A binder to this site on the bacterial XisI protein faces a mixed surface. The site is mostly helical, with nonpolar side chains lying among acidic ones. Covering nonpolar groups is generally favorable, but a carboxylate shielded from water needs new hydrogen-bond partners.

Target sequence: MNELEKYRSAIKVILTEYYEIANIQVTENREVEASDRLAFDETRDQYLWFRFGWEGKKQIKYIIMYLCIKNGKIWVETDATNFCVVDDLLSAGIPQSDIVLGFHHPSKRELTEFAIA

Starting nanobody (VHH): EVQLVESGGGVVQPGGSLRLSCAASGFTDGITLMYWYRQAAGIERELIAIIGYLGRTAYVDSVKGRFTISRDNSENTMYLQMNSLRAEDTGLYYCASSLLDSTLSPPKEPDYWGQGTLVTVSS

Predicted structure:
Amino acid sequence: MNELEKYRSAIKVILTEYYEIANIQVTENREVEASDRLAFDETRDQYLWFRFGWEGKKQIKYIIMYLCIKNGKIWVETDATNFCVVDDLLSAGIPQSDIVLGFHHPSKRELTEFAIA
Amino acid sequence: EVQLVESGGGVVQPGGSLRLSCAASGFTDGITLMYWYRQAAGIERELIAIIGYLGRTAYVDSVKGRFTISRDNSENTMYLQMNSLRAEDTGLYYCASSLLDSTLSPPKEPDYWGQGTLVTVSS
Repeated sequence: MNELEKYRSAIKVILTEYYEIANIQVTENREVEASDRLAFDETRDQYLWFRFGWEGKKQIKYIIMYLCIKNGKIWVETDATNFCVVDDLLSAGIPQSDIVLGFHHPSKRELTEFAIA
Repeated sequence: EVQLVESGGGVVQPGGSLRLSCAASGFTDGITLMYWYRQAAGIERELIAIIGYLGRTAYVDSVKGRFTISRDNSENTMYLQMNSLRAEDTGLYYCASSLLDSTLSPPKEPDYWGQGTLVTVSS
């Protein structure tokens, strides 16, 4: 398995685990008709966990976690969770130099030990 | 080739405790998500607890605060500590598992199942 294939596998495993854990309890609140979804495009290396539906009269449509691979590096574009996805990527053997904190403005990425791009 | 074997079931009085074990064998180097399910007579199996390879856990509301799932990856063993047992906890308890690194979409059902261990809560 080449390095890119390892990164794809790690992303899918991590997002799937988070999805399953976050969604163990089926909601019984009749005002909550939103559900979580996973969408993985390995051809374009786009990996999404999002929620869509309704809570009462309010439409819910937001990204919970968005990772992608660009130029051999994993970009954490959105992380609205308490899971600390970066720690899990590091534990999966992905070096800091291959992780970009995409949710930071580009000018702030120089202040970390992670990749700037 | 994967086998899951539950143990630790038995008869206990209300308010008592039991510790279930699930020994797993036949896994290669895959990362797994592990589950406890239970089934009372005349009812569909229900998921009650999940534990990920990295140790993150989740519980259904009916057992939260009373049951604790844990795993020992070096021994390929999962545990369920059940405290403050109630009559409605009576049922057949199943260990189950999925290989996360072998699927493109989330599994709706686990890939592997144990045979079950019976828990009876009665006075």

Every structure and binding outcome here is computed, and none is measured. Numbering runs sequentially along each chain and follows no antibody scheme.

In the starting model, the binder's CDR2 loop meets target Glu17, Tyr18, Ile21, Ile24, Phe83 and Asp88. CDR1 and CDR3 cover target Val13, Thr16 and Glu20, while the framework reaches target Ile24 and Gln25. Each swap changes a binder residue in the running best, initially this design.

Against the target, the Ile50Ser form is predicted to perform far worse than the running best. Ile50 in CDR2 rests against target Ile24, whereas the serine variant cannot be placed reliably. A small polar side chain probably leaves that hydrophobic partner uncovered.

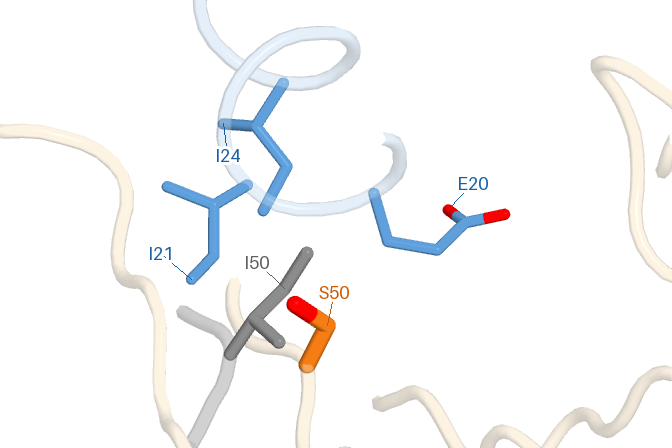
Ile50Ser is shown near target Glu20, Ile21 and Ile24, with the old side chain gray, the new one orange and target residues blue. Each close-up shows one of several predicted models, with close polar atoms joined by dashes; the description keeps to bonds found in a majority of the models.

The Gly52Arg variant is expected to bind far less tightly than the running best. Gly52 in CDR2 only grazes target Glu17 and Ile21, and arginine yields no dependable model of the complex. Although it could in principle pair with the glutamate, there may be no room for so long a side chain.

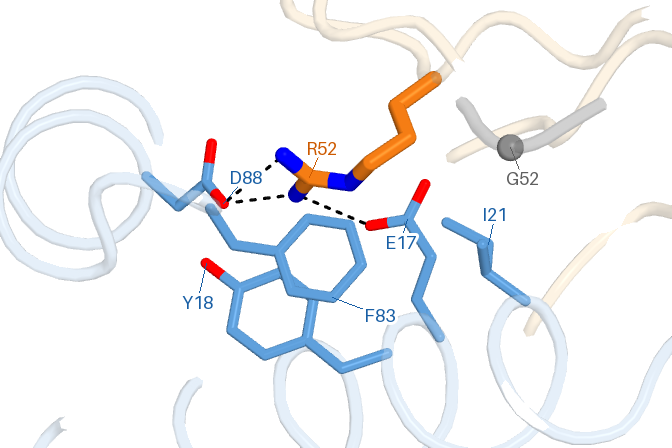
Gly52Arg is shown with target Glu17, Tyr18, Ile21, Phe83 and Asp88.

In the Leu54Asp/Pro106Gln variant, predicted recognition of the target is poorer than in the running best. Leu54 in CDR2 lies against target Asp88, and Pro106 in CDR3 brushes target Tyr19. The new arrangement is uncertain. Repulsion between the aspartates is plausible, but losing proline's rigidity could also matter.

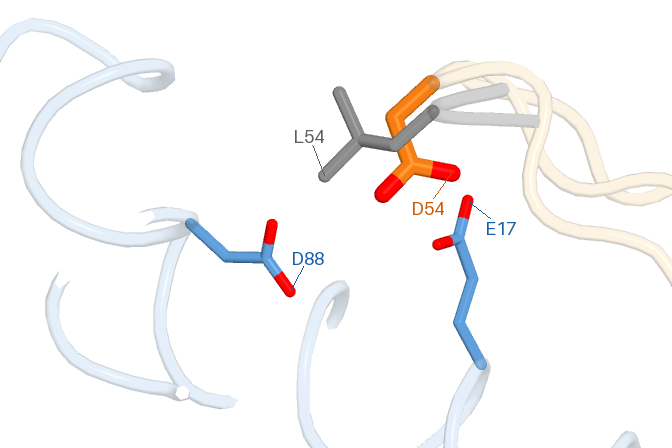
Leu54Asp is shown with target Glu17 and Asp88.

The Ala58Ile/Asp101Glu form is computed to perform worse than the running best. Ala58 in CDR2 nestles against target Ile21 and Ile24, while Asp101 in CDR3 hardly reaches target Val13. The variant has no well-defined placement. Isoleucine may overfill a space suited to a methyl group, though the swaps cannot be judged separately.

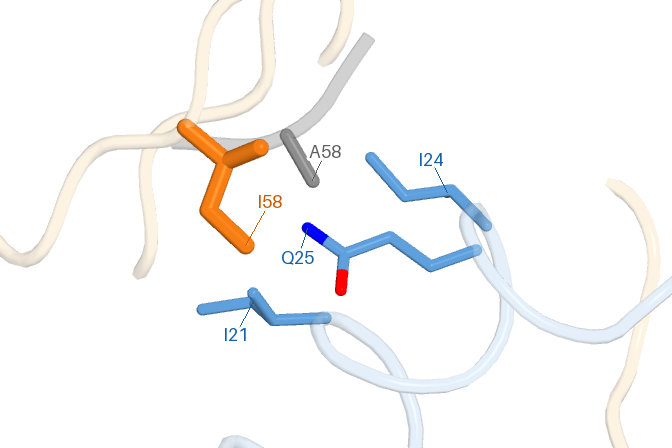
Ala58Ile is shown with target Ile21, Ile24 and Gln25.

The Arg56His variant is predicted to bind more tightly than the running best. Arg56 in CDR2 contacts target Tyr18 and Phe83 and forms a salt bridge with target Asp88. Histidine keeps the aromatic neighbors and hydrogen-bonds to that aspartate. It also packs against target Glu17 and Ile21 and makes a backbone hydrogen bond to the glutamate.

Nearby, binder Ile50 gains target Ile21, and binder Leu54 gains target Ile14 and its own backbone hydrogen bond to target Glu17. The compact ring seems to let the whole loop settle closer, which may outweigh the lost salt bridge. His56 is carried forward.

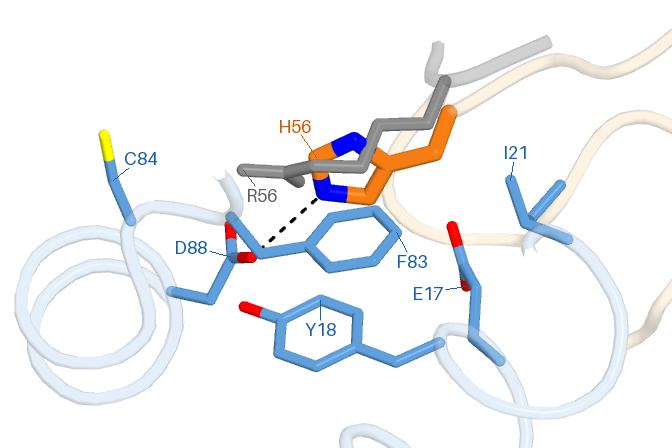
Arg56His is shown with target Glu17, Tyr18, Ile21, Phe83 and Asp88.

In the Tyr53Ala/Asp101Leu variant, modelled recognition improves over the running best. Position 53 in CDR2 keeps its backbone hydrogen bond to target Glu17, which needs no tyrosine ring. In CDR3, Asp101 has no lasting contact, whereas leucine lies against target Lys12, Val13 and Thr16. Binder Leu100 also gains target Glu17. The added nonpolar packing is a likely explanation, although neither swap is tested alone. Both are carried forward.

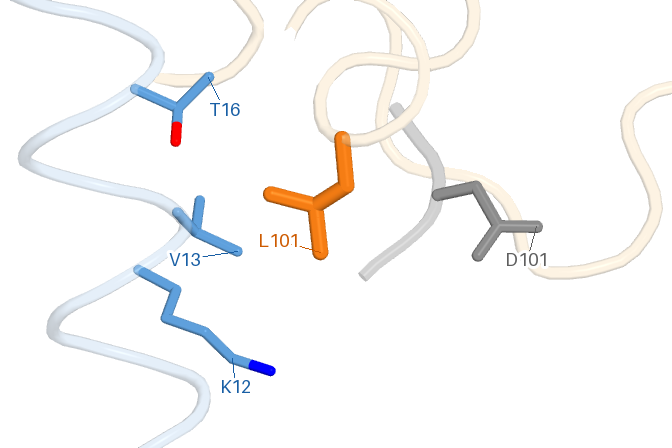
Asp101Leu is shown with target Lys12, Val13 and Thr16, the old binder laid onto the new pose.

The Ala58Arg/Leu100Phe form is predicted to perform far worse than the running best. Arg58 hydrogen-bonds to the backbone of target Ile21, Ala22 and Ile24, but gives up alanine's packing against target Ile24. In CDR3, Phe100 keeps target Thr16 while exchanging Val13 and Glu17 for Glu20. Binder Ile31 also loses target Val13. The new hydrogen bonds apparently cannot repay the disturbed packing.

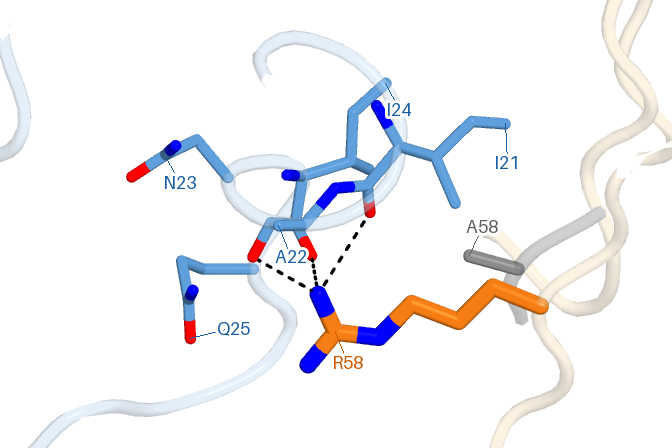
Ala58Arg is shown with target Ile21, Ala22, Asn23, Ile24 and Gln25.

The Leu100Phe/Leu101Val variant is expected to bind far less tightly than the running best. Here Phe100 meets target Lys12 and Val13, leaving Thr16 and Glu17, and the shorter Val101 makes no persistent contact. Binder Ile31 again loses target Val13. Both replacements are hydrophobic, which suggests that this helix selects for shape and reach as well.

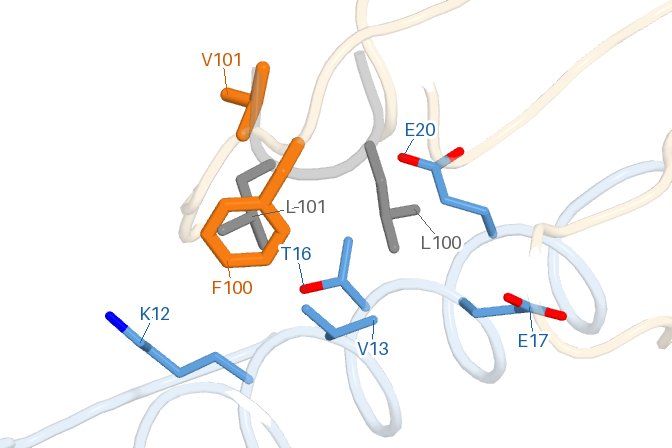
Leu100Phe/Leu101Val is shown with target Lys12, Val13, Thr16, Glu17 and Glu20.

In the Leu54Asn variant, computed recognition is far poorer than in the running best. Leucine packs against target Ile14 and Glu17 and makes a backbone hydrogen bond to the latter. Asparagine loses these and contacts target Asp88 instead. The side chains are broadly similar in size, so nonpolar character probably helps hold this part of CDR2 in place.

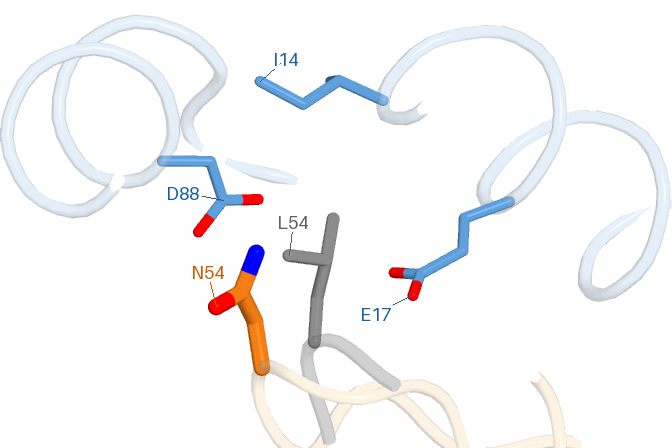
Leu54Asn is shown with target Ile14, Glu17 and Asp88.

Against the target, the Gly52Arg/Thr57Gln form is predicted to fare far worse than the running best. Both original CDR2 residues skim target Ile21, and the glycine also approaches target Glu17. No trustworthy complex emerges for the variant. Arginine at 52 is already damaging alone in the starting design, so little can be concluded about the glutamine.

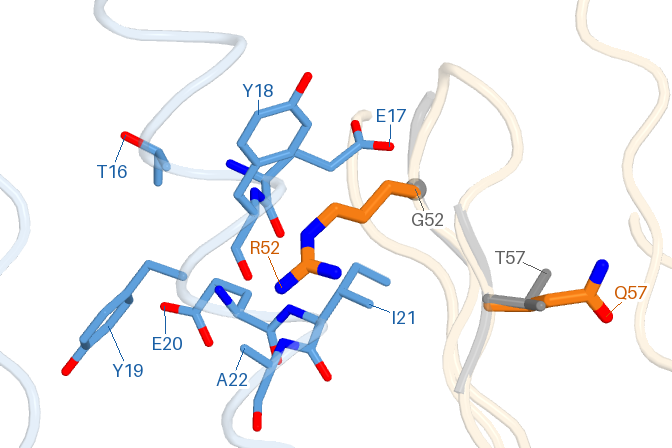
Gly52Arg/Thr57Gln is shown along target Thr16 to Ala22, the variant laid onto the earlier design's pose.

The His56Arg variant is modelled as binding far less tightly than the running best. Arginine restores the salt bridge with target Asp88 and hydrogen-bonds to the backbone of target Phe83, but loses histidine's packing against target Glu17 and Ile21. This reversal supports the inference that fit matters more than charge pairing at position 56.

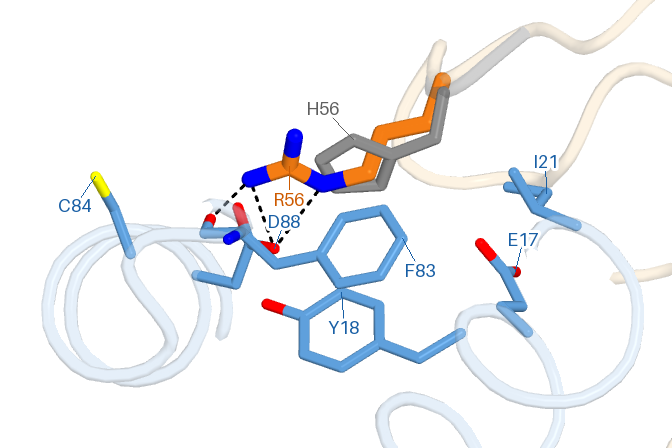
His56Arg is shown with target Glu17, Tyr18, Ile21, Phe83 and Asp88.

In the Ile50Asn/Leu100Ile variant, predicted recognition is far poorer than in the running best. Binder Ile50 covers target Ile21 and Ile24, and binder Leu100 covers target Val13, Thr16 and Glu17. The variant's contacts cannot be assigned with confidence. A polar residue at 50 echoes the serine result, though branching nearer the backbone at 100 may contribute.

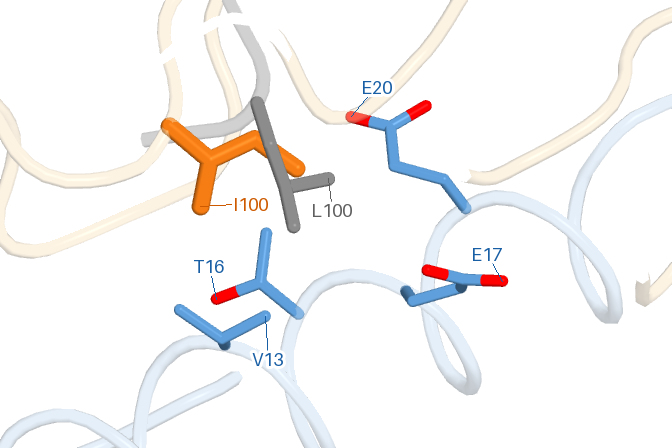
Leu100Ile is shown with target Val13, Thr16, Glu17 and Glu20.

The Leu104Phe form is computed to perform worse than the running best. Leu104 in CDR3 lightly touches target Thr16 and Leu38. Phenylalanine finds no stable partner, and binder Leu101 loses target Thr16. The larger ring may shift the loop without offering anything in return.

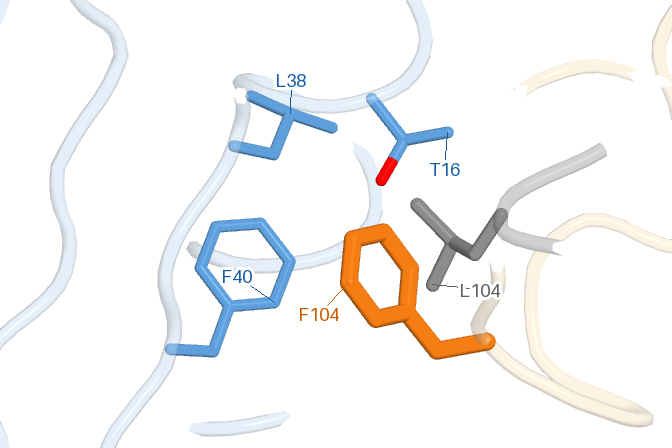
Leu104Phe is shown with target Thr16, Leu38 and Phe40.

The His56Arg/Thr103Arg variant is expected to bind far less tightly than the running best. Arg56 again pairs with target Asp88 and loses target Glu17, this time retaining target Ile21. In CDR3, Thr103 grazes target Thr16 and Glu20, while its replacement holds no consistent contact. Given its effect alone, His56Arg could account for the decline.

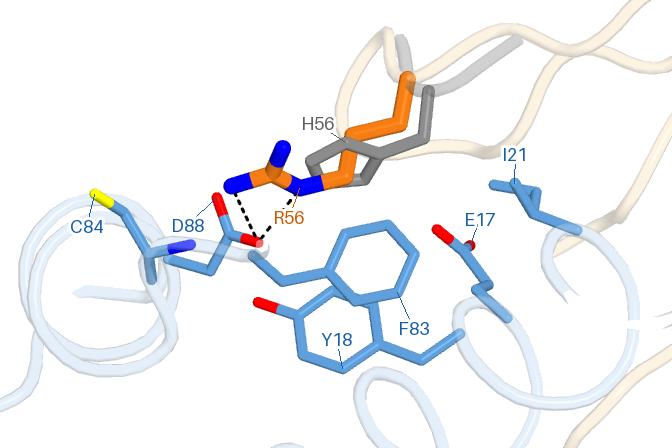
His56Arg is shown amid target Glu17, Tyr18, Ile21, Phe83 and Asp88.

In the Ile31Trp/Leu33Ile variant, predicted recognition improves over the running best. Both CDR1 positions keep their partners, 31 on target Val13 and 33 on target Glu20. Elsewhere, binder Leu54 gains target Asp88, the binder's framework Val60 gains target Ile24, and binder Leu101 trades target Thr16 for Ser9. Tryptophan may cover the valine more fully, but the contacts do not clearly explain the gain or assign it to either swap. Both are kept.

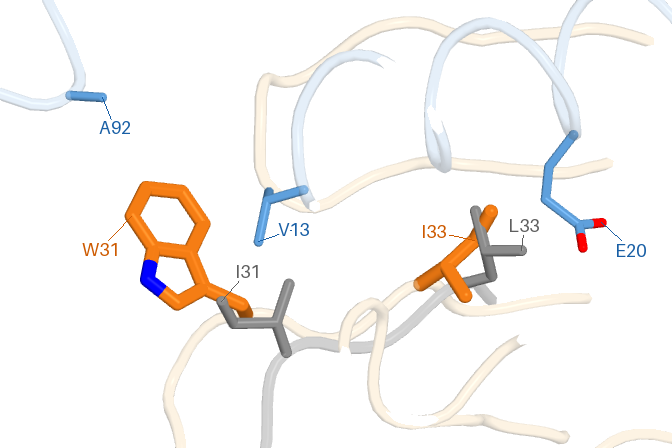
Ile31Trp/Leu33Ile is shown with target Val13, Glu20 and Ala92.

The Gly52Tyr/Ser105Tyr form is predicted to perform far worse than the running best. Binder Gly52 sits just within reach of target Glu17, as Ser105 in CDR3 does of target Leu38. The variant settles into no convincing position. Crowding at 52 would agree with the arginine results, although the tyrosine at 105 may share responsibility.

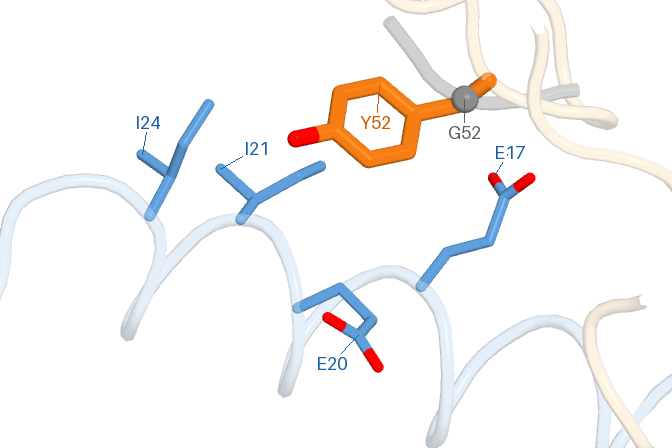
Gly52Tyr is shown with target Glu17, Glu20, Ile21 and Ile24.

The overall best design carries Ile31Trp/Leu33Ile/Tyr53Ala/Arg56His/Asp101Leu. It is predicted to bind far better than the start, and its interface is modelled with confidence.

Final sequence: EVQLVESGGGVVQPGGSLRLSCAASGFTDGWTIMYWYRQAAGIERELIAIIGALGHTAYVDSVKGRFTISRDNSENTMYLQMNSLRAEDTGLYYCASSLLLSTLSPPKEPDYWGQGTLVTVSS

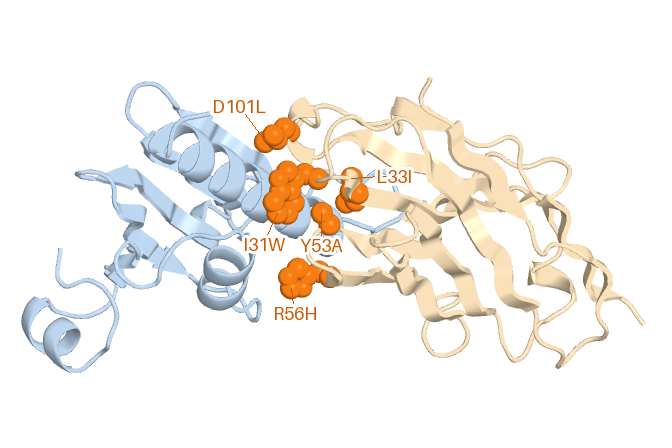
The final complex is shown with the target pale blue, the binder pale orange and side chains that differ from the start as orange spheres.

For this target, the predictions favor a binder with a close-fitting CDR2 flanked by nonpolar packing. The backbone of binder residues 53 to 56 supplies hydrogen bonds to target Glu17, while histidine at 56 fits among target Tyr18, Ile21 and Phe83 and bonds to target Asp88. Binder Ile50 and the small Ala58 cover target Ile21 and Ile24, and binder Leu54 covers target Ile14. Leucines at 100 and 101 suit the helix around target Val13, with Trp31 and Ile33 favored as a pair in CDR1.

The predictions disfavor polar side chains at binder positions 50 and 54, bulk in place of Gly52, phenylalanine at 104, and arginine at 56 despite its salt bridge. Larger residues at 58 and replacements for the leucines at 100 and 101 also look unfavorable, although that evidence comes only from combined swaps.